# Mutating a nanobody against the MgtE N-terminal domain

The target came from a Brachyspira protein containing the N-terminal domain of the magnesium transporter MgtE: MLKELLLPEIEDLIEQNQWEDISEILSLWQEAETADLITSIKKNEDKINIFKTLPKEYSIKVFPELVSIDQEHIIESMTDDEKKRIT

The starting binder was a nanobody: QVQLQESGGGLVQAGGSLRVSCAASGRNFRLLNMAWFRQAPGKEREFLAAMNADGITQYGDSVRGRFTISRDYAKNSVDLQLDGLRPEDTAVYYCAATYAFYGMDKEETLAYWGQGTQVTVSS

Predicted structure:
């Protein structure tokens, strides 16, 4: 499965704070695949950081594919101005 | 940024074999899906083979059984073994890559391209 094989590699990039690499990799995935990866990340802080590093137009398409609890956590992390961009 | 460098092209007689290699730069080689295409003069680019990061392979119909794709993690390369070569296999051979897991047989889905290596098969 895509998620099982690639999650360790993405988690290594998170630990190394390689956010630009994560953005480059994930922005070439289908939006649902990125949403599934975010579901598998354990820490909400990491989910939020991944989402916020994505290109703006891509992230708008990813957001509706996220499970509701992840949408809630990401929204809670945002200012009112940030929320307007994705809702 | 991913950069791709092909090597191993050259002149070979019909029926011969050749191995072309594609070295990928960057720390994320293990996440790359890689493919080989070729382009003969006056023709469109043709898909030859792909290997996903998970090791799954795909072959074009015209080369199935003659070409073999493999990955070398120590050298960060993806190689294509070309066996049973014919004059019609003469082309520029291109390495391509993407992080996407779909459409590997379509050149528009590949994000990174090498500059190509010439393979010439004589009679």
């Amino acid at each position: 499965m895509l998620k099982e094989l690639l999650l360790p590699e993405i988690e290594d990039l998170i630990e190394q704070n390689q956010w630009e690499d994560i953005s480059e990799i994930l922005s070439l995935w289908q939006e649902a695949e990125t949403a599934d990866l975010i579901t598998s990340i354990k820490k909400n802080e990491d989910k939020i950081n991944i989402f916020k590093t994505l290109p703006k137009e891509y992230s708008i398409k990813v957001f509706p594919e996220l499970v509701s609890i992840d949408q809630e956590h990401i929204i809670e992390s945002m200012t009112d101005d940030e929320k307007k961009r994705i809702t | 940024q991913v950069q791709l460098q092909e090597s191993g092209g050259g002149l070979v007689q019909a029926g011969g074999s050749l191995r072309v290699s594609c070295a990928a730069s960057g720390r994320n080689f293990r996440l790359l899906n890689m493919a080989w295409f070729r382009q003969a003069p006056g023709k469109e680019r043709e898909f030859l083979a792909a290997m996903n990061a998970d090791g799954i392979t795909q072959y074009g119909d015209s080369v199935r059984g003659r070409f073999t794709i493999s990955r070398d993690y120590a050298k960060n390369s993806v190689d294509l073994q070309l066996d049973g070569l014919r004059p019609e296999d003469t082309a520029v051979y291109y390495c391509a890559a993407t992080y996407a897991f779909y459409g590997m047989d379509k050149e528009e889905t590949l994000a990174y391209w090498g500059q190509g290596t010439q393979v010439t098969v004589s009679s």

The site was mostly helical. Hydrophobic target residues, including Leu2, Leu6, Ile10, Leu13, Ile25, Leu28 and Trp29, lay alongside the acidic Glu9, Asp12, Asp21, Glu24 and Glu33.

Every structure and outcome here was computed, and none was measured. Numbering runs sequentially along each chain, without an antibody scheme. Mutations are always in the binder, and each variant was compared with its parent, the best design up to that point.

1. p.Met104Leu and p.Glu107Pro changed two CDR3 residues that had no lasting contact with the target. The variant was predicted to outbind the starting design and became the parent. Neither new residue engaged the target, although binder Leu31 gained target Ile10, while binder Ala111 and Tyr112 lost target Leu28. These contacts did not explain the gain, which may have come from loop shape.

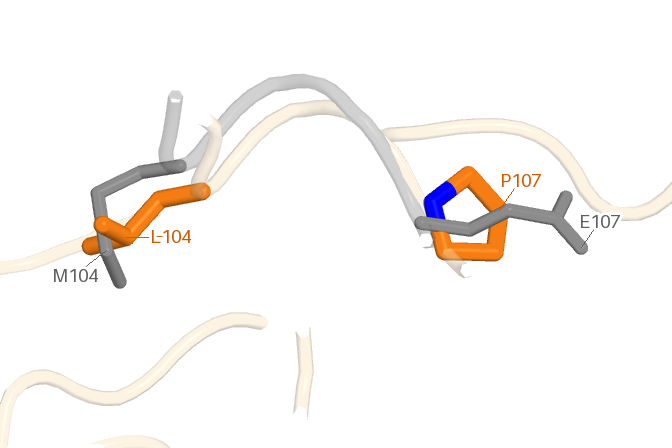
p.Met104Leu and p.Glu107Pro, with old side chains gray and new ones orange; target residues, blue elsewhere, are too distant to draw. Dashes in these pictures mark polar contacts in a single prediction; the text counts only contacts that most of the models share.

2. p.Arg27Tyr and p.Asn28Gln altered CDR1. Arg27 had lain against target Leu13 and Gln18 and formed a salt bridge with Asp21, while Asn28 hydrogen-bonded to that aspartate and touched target Ile25. Predicted binding suffered badly. Tyr27 only grazed target Asp21 and Gln28 rested on target Leu13, so losing both polar links was the likely cost.

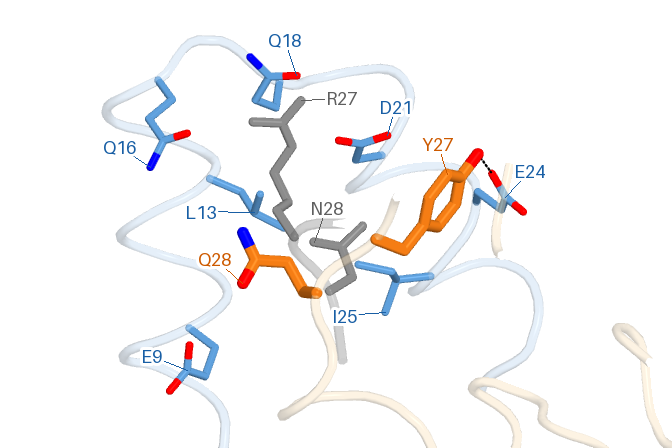
p.Arg27Tyr and p.Asn28Gln near target Leu13, Gln18, Asp21 and Ile25.

3. p.Tyr102Asp and p.Thr109Asn were in CDR3, where Tyr102 had leaned on target Gln30 and Thr109 had no stable partner. Predicted affinity was about the same, and the parent stayed. Asp102 hydrogen-bonded to target Gln30, perhaps making up for the lost ring contact.

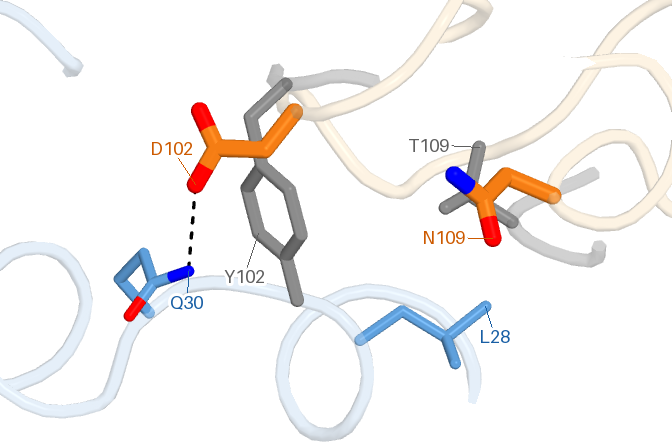
p.Tyr102Asp and p.Thr109Asn with target Leu28 and Gln30.

4. p.Phe101Tyr added a hydroxyl to a CDR3 ring that had sat against target Lys3, Leu6 and Trp29. This binder was predicted to underperform the parent. Tyr101 touched target Leu2 and Leu6 but left Lys3 and Trp29. Elsewhere, binder Tyr112 regained target Leu28 and binder Leu31 lost target Ile10. A hydroxyl is costly to bury without a partner and probably suited this greasy patch poorly.

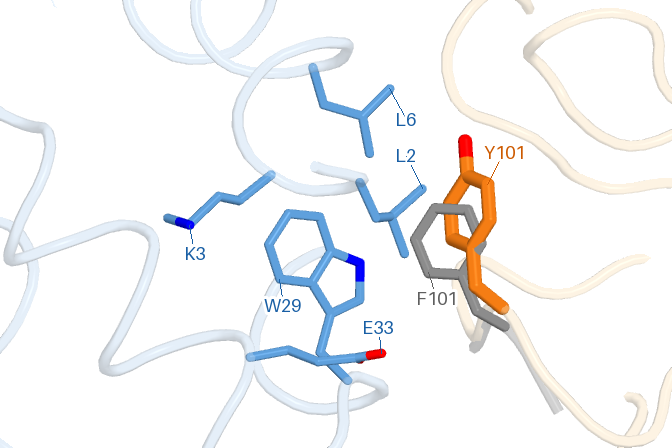
p.Phe101Tyr among target Leu2, Lys3, Leu6, Trp29 and Glu33.

5. p.Tyr99Met and p.Phe101Trp changed that same phenylalanine and nearby Tyr99, which had covered target Glu24, Ile25 and Leu28 and hydrogen-bonded through its backbone to Trp29. Modelled binding suffered. The nanobody adopted a different pose, with Met99 on target Glu20 and Trp101 among target residues including Lys52, Ser59 and Met78. The original site may not have accommodated this pair.

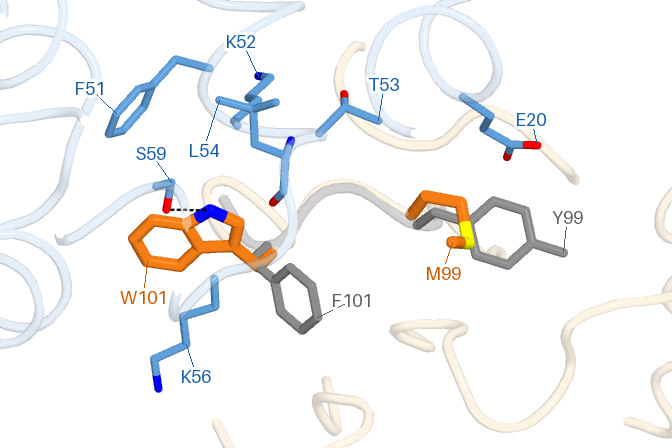
p.Tyr99Met and p.Phe101Trp near target Glu20, Lys52 and Ser59, with the old binder laid onto the new pose.

6. p.Arg30Lys changed a CDR1 residue touching target Glu9, and p.Tyr112Leu replaced a CDR3 residue hydrogen-bonded to target Glu24. Predicted affinity fell far below the parent's, and no reliable pose emerged. Leucine's side chain cannot make that hydrogen bond and lysine has less reach than arginine, so either could have contributed.

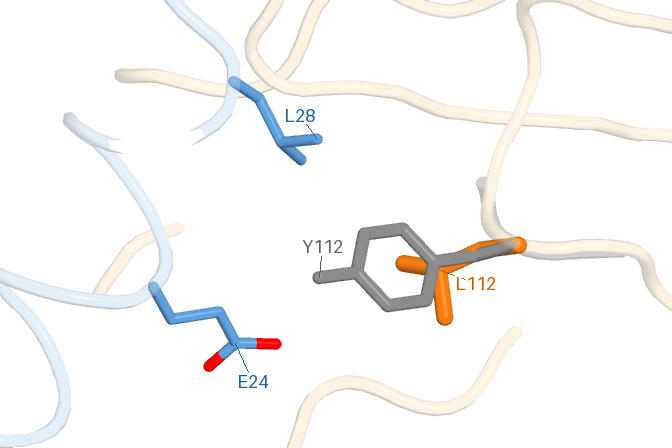
p.Tyr112Leu beside target Glu24 and Leu28, with the variant laid onto the parent's pose.

7. p.Arg27Ser and p.Leu31Tyr replaced the CDR1 arginine paired with target Asp21 and a leucine nestled among target Leu6, Glu9, Ile10 and Ile25. The variant was predicted to bind far more weakly than the parent and could not be placed with confidence. Serine cannot form a salt bridge, and tyrosine may have brought a hydroxyl into mostly nonpolar surroundings.

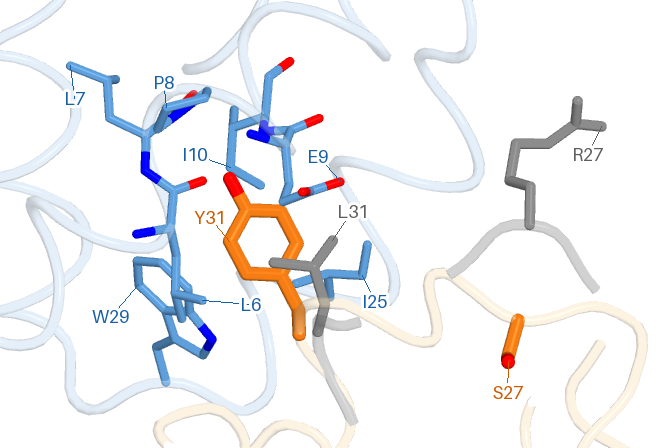
p.Arg27Ser and p.Leu31Tyr laid onto the parent's pose, with target Leu6, Glu9, Ile10 and Ile25.

8. p.Tyr99Gly removed the CDR3 side chain lying across target Glu24, Ile25 and Leu28. Computed binding suffered severely, leaving the pose uncertain. This single mutation suggested that the ring was an anchor, although glycine may also have loosened the loop.

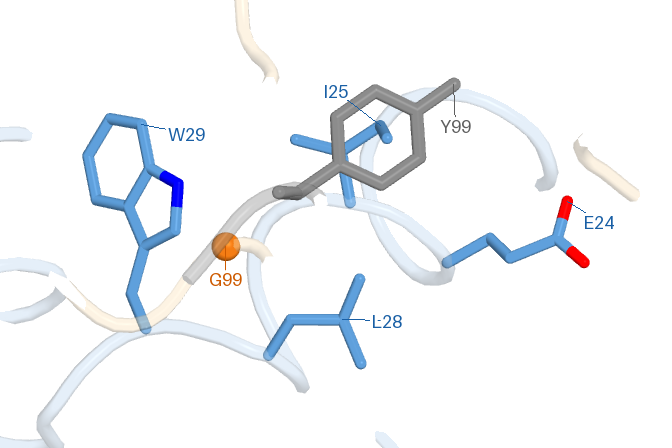
p.Tyr99Gly with target Glu24, Ile25, Leu28 and Trp29.

9. p.Arg27Tyr and p.Tyr112Arg exchanged the residue types facing target Asp21 and Glu24, where they had made a salt bridge and a hydrogen bond respectively. Expected affinity dropped steeply, with no trustworthy structure to inspect. Net charge was unchanged, which suggested that side-chain placement mattered beyond overall charge.

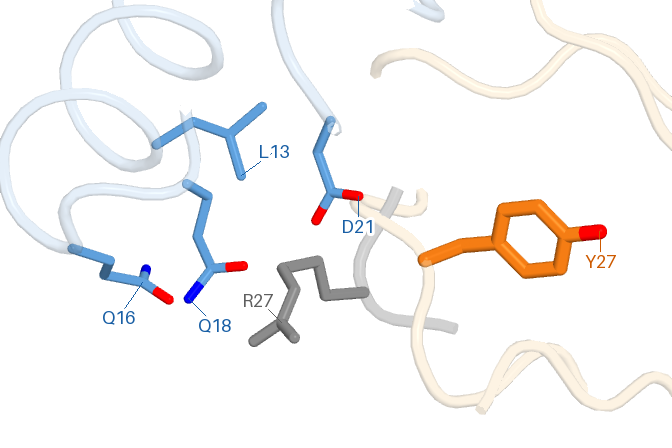
p.Arg27Tyr near target Leu13, Gln16, Gln18 and Asp21.

10. p.Leu31Met altered the CDR1 contact with target Leu6, Glu9, Ile10 and Ile25, while p.Ala100Ile enlarged a CDR3 residue that had just brushed target Leu28. This binder was predicted to trail the parent by a wide margin. Its pose was unresolved, so methionine's flexibility and crowding by the branched isoleucine remained only possible causes.

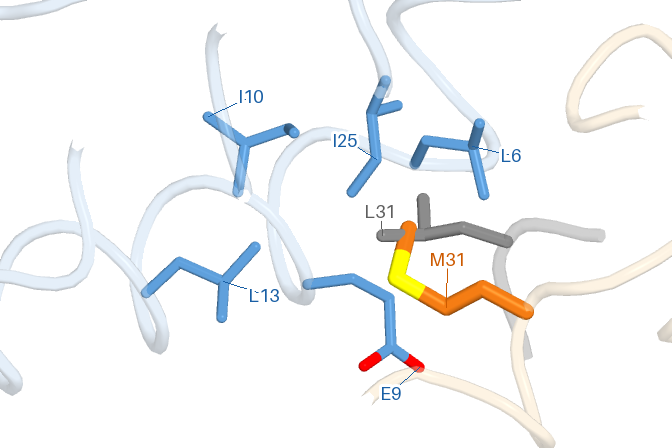
p.Leu31Met among target Leu6, Glu9, Ile10, Leu13 and Ile25.

11. p.Leu31Phe put a ring in place of the same leucine, and p.Tyr102Asp replaced the tyrosine on target Gln30. Predicted binding was essentially unaffected, and neither mutation was kept. Phe31 held the leucine's contacts and added target Leu13. Binder Arg30 gained a salt bridge with target Glu9, and binder Phe101 reached target Glu33. However, Asp102 also sat near that glutamate, and repulsion may have offset the gains.

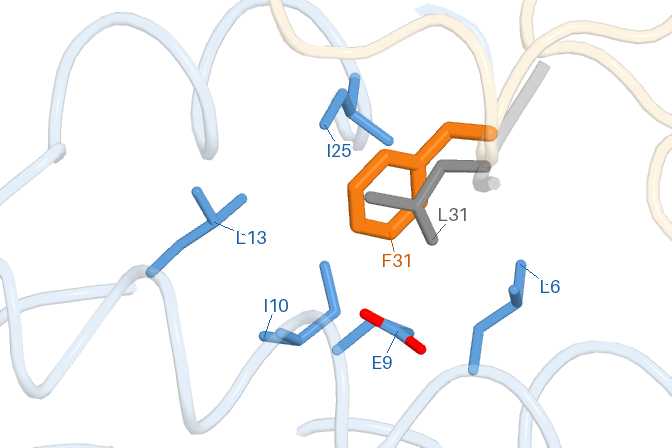
p.Leu31Phe with target Leu6, Glu9, Ile10, Leu13 and Ile25.

12. p.Asp54Tyr changed a CDR2 residue at the fringe of target Leu2 and Leu5, and p.Tyr99Phe took the hydroxyl off the ring over target Glu24, Ile25 and Leu28. Computed affinity diminished. Tyr54 lay against target Leu2, Leu5 and Leu6 and hydrogen-bonded to the Leu2 backbone, while Phe99 kept the tyrosine's contacts. Binder Leu31 lost target Ile10, but the contacts offered no clear explanation.

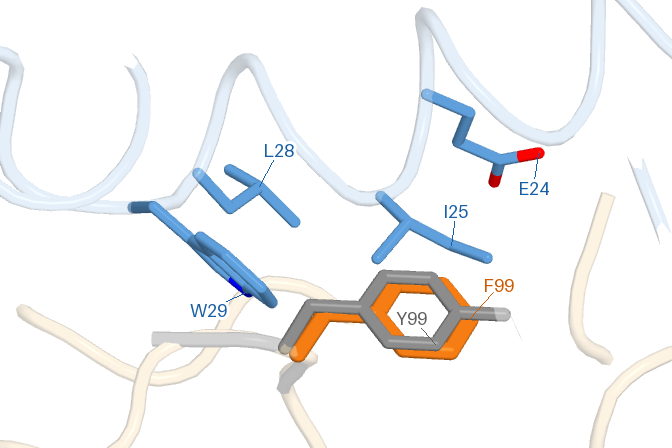
p.Tyr99Phe beside target Glu24, Ile25, Leu28 and Trp29.

13. p.Tyr99Arg put a positive charge where the CDR3 tyrosine had met target Glu24, Ile25 and Leu28. The variant was predicted to underperform the parent greatly and had no dependable pose. Despite the nearby glutamate, a flexible, charged chain probably could not replace a ring on this hydrophobic surface.

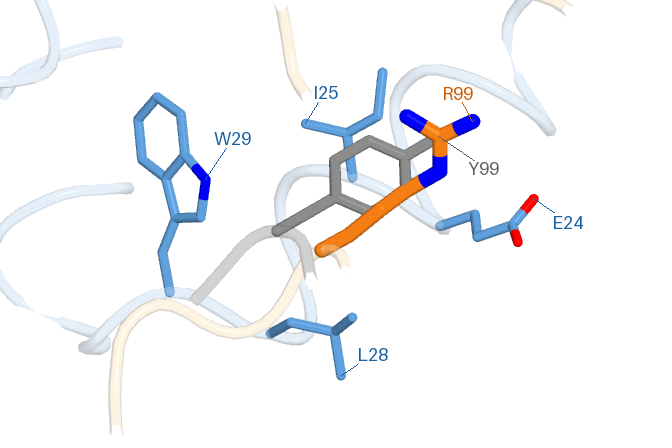
p.Tyr99Arg near target Glu24, Ile25, Leu28 and Trp29.

14. p.Ala53Val enlarged a CDR2 residue that had skimmed target Leu6. Predicted binding improved, and this variant became the parent. Val53 made only glancing contact with target Leu5 and Leu6, and binder Leu31 lost target Ile10. A little more hydrophobic bulk may have helped, although the contacts were thin evidence for it.

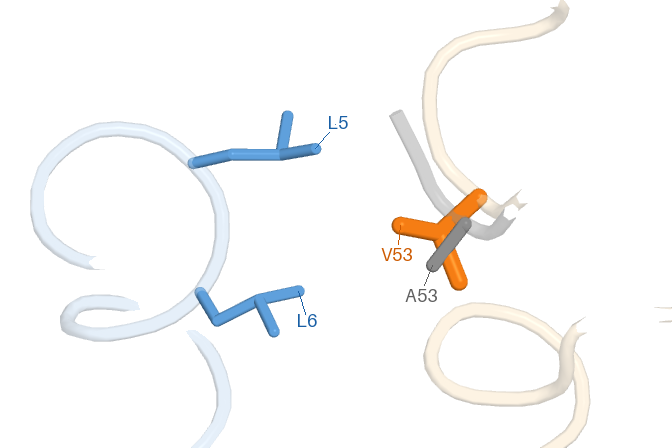
p.Ala53Val beside target Leu5 and Leu6.

15. p.Asn28Lys and p.Leu31Asn changed CDR1, where Asn28 had hydrogen-bonded to target Asp21 and Leu31 had touched target Leu6, Glu9 and Ile25. Modelled affinity fell sharply, and no convincing pose was found. Lysine may have been too long to reproduce the hydrogen bond, and asparagine too polar for the leucine's place.

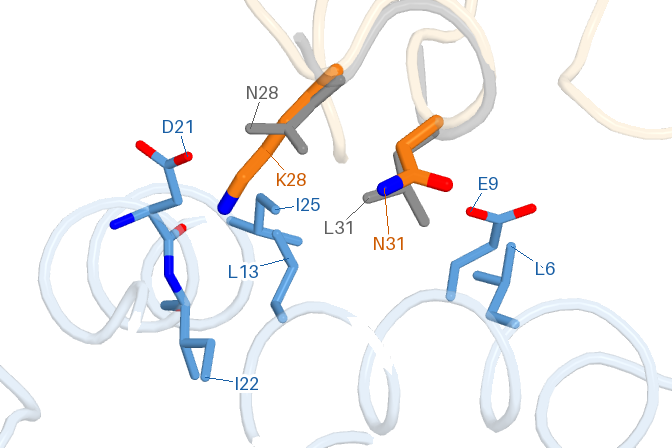
p.Asn28Lys and p.Leu31Asn laid onto the parent's pose, near target Leu6, Glu9, Asp21 and Ile25.

16. p.Leu31Phe replaced the CDR1 leucine on target Leu6, Glu9 and Ile25, and p.Ala100Gly trimmed the CDR3 alanine that brushed target Leu28. This binder was predicted to outbind the parent, and both mutations were kept. Phe31 added target Ile10 and Leu13, while Gly100 stayed marginal. Binder Asn28 settled against target Asp21, and binder Arg30 formed a salt bridge with target Glu9. Fuller hydrophobic packing was a plausible cause, but neither mutation was tested alone.

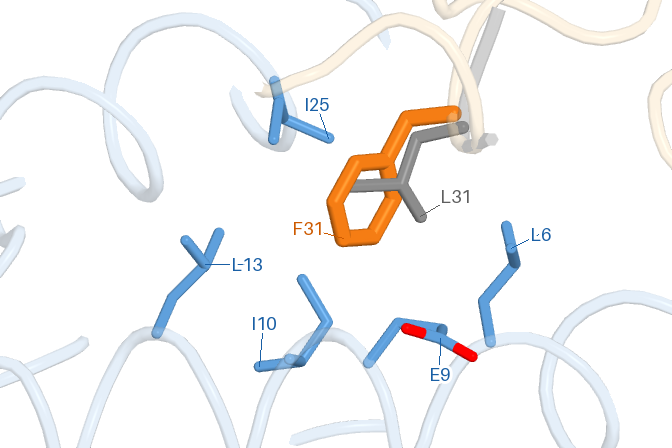
p.Leu31Phe among target Leu6, Glu9, Ile10, Leu13 and Ile25.

The best design was variant 16, carrying p.Leu31Phe, p.Ala53Val, p.Ala100Gly, p.Met104Leu and p.Glu107Pro. Its interface was modelled with confidence, and it was predicted to bind far better than the start.

Its sequence was: QVQLQESGGGLVQAGGSLRVSCAASGRNFRFLNMAWFRQAPGKEREFLAAMNVDGITQYGDSVRGRFTISRDYAKNSVDLQLDGLRPEDTAVYYCAATYGFYGLDKPETLAYWGQGTQVTVSS

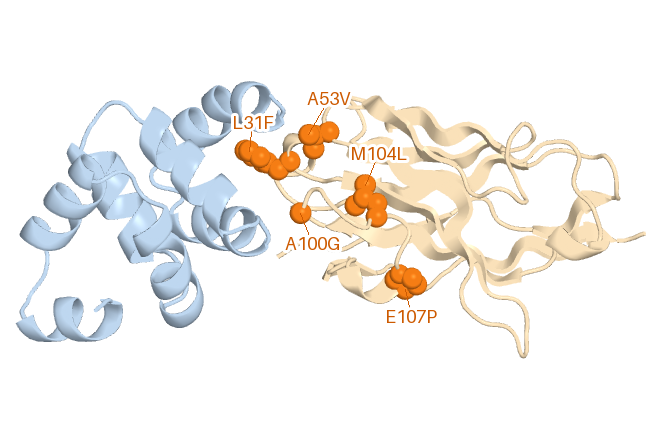
The final complex, with the target pale blue, the binder pale orange and side chains that differ from the start as orange spheres.

The predictions favored a binder with a hydrophobic center. Phe31 covered target Leu6, Ile10, Leu13 and Ile25, Tyr99 lay over target Ile25 and Leu28, and Phe101 met target Leu2, Leu6 and Trp29. At the edge, Val53 was preferred to alanine beside target Leu6. Gly100, Leu104 and Pro107 belonged to favored variants, but their separate effects were unknown.

Around that center, the predictions favored well-placed partners for the target's acids: Arg27 and Asn28 for target Asp21, Arg30 for target Glu9 and Asp12, and Tyr112 for target Glu24. These were changed only in double mutants, all with much weaker predicted binding. Binder position 102 was more tolerant.

The predictions argued against glycine or arginine at binder position 99 and against an added hydroxyl at 101. Less directly, they also disfavored tyrosine, methionine or asparagine at 31, where the better designs carried leucine or phenylalanine.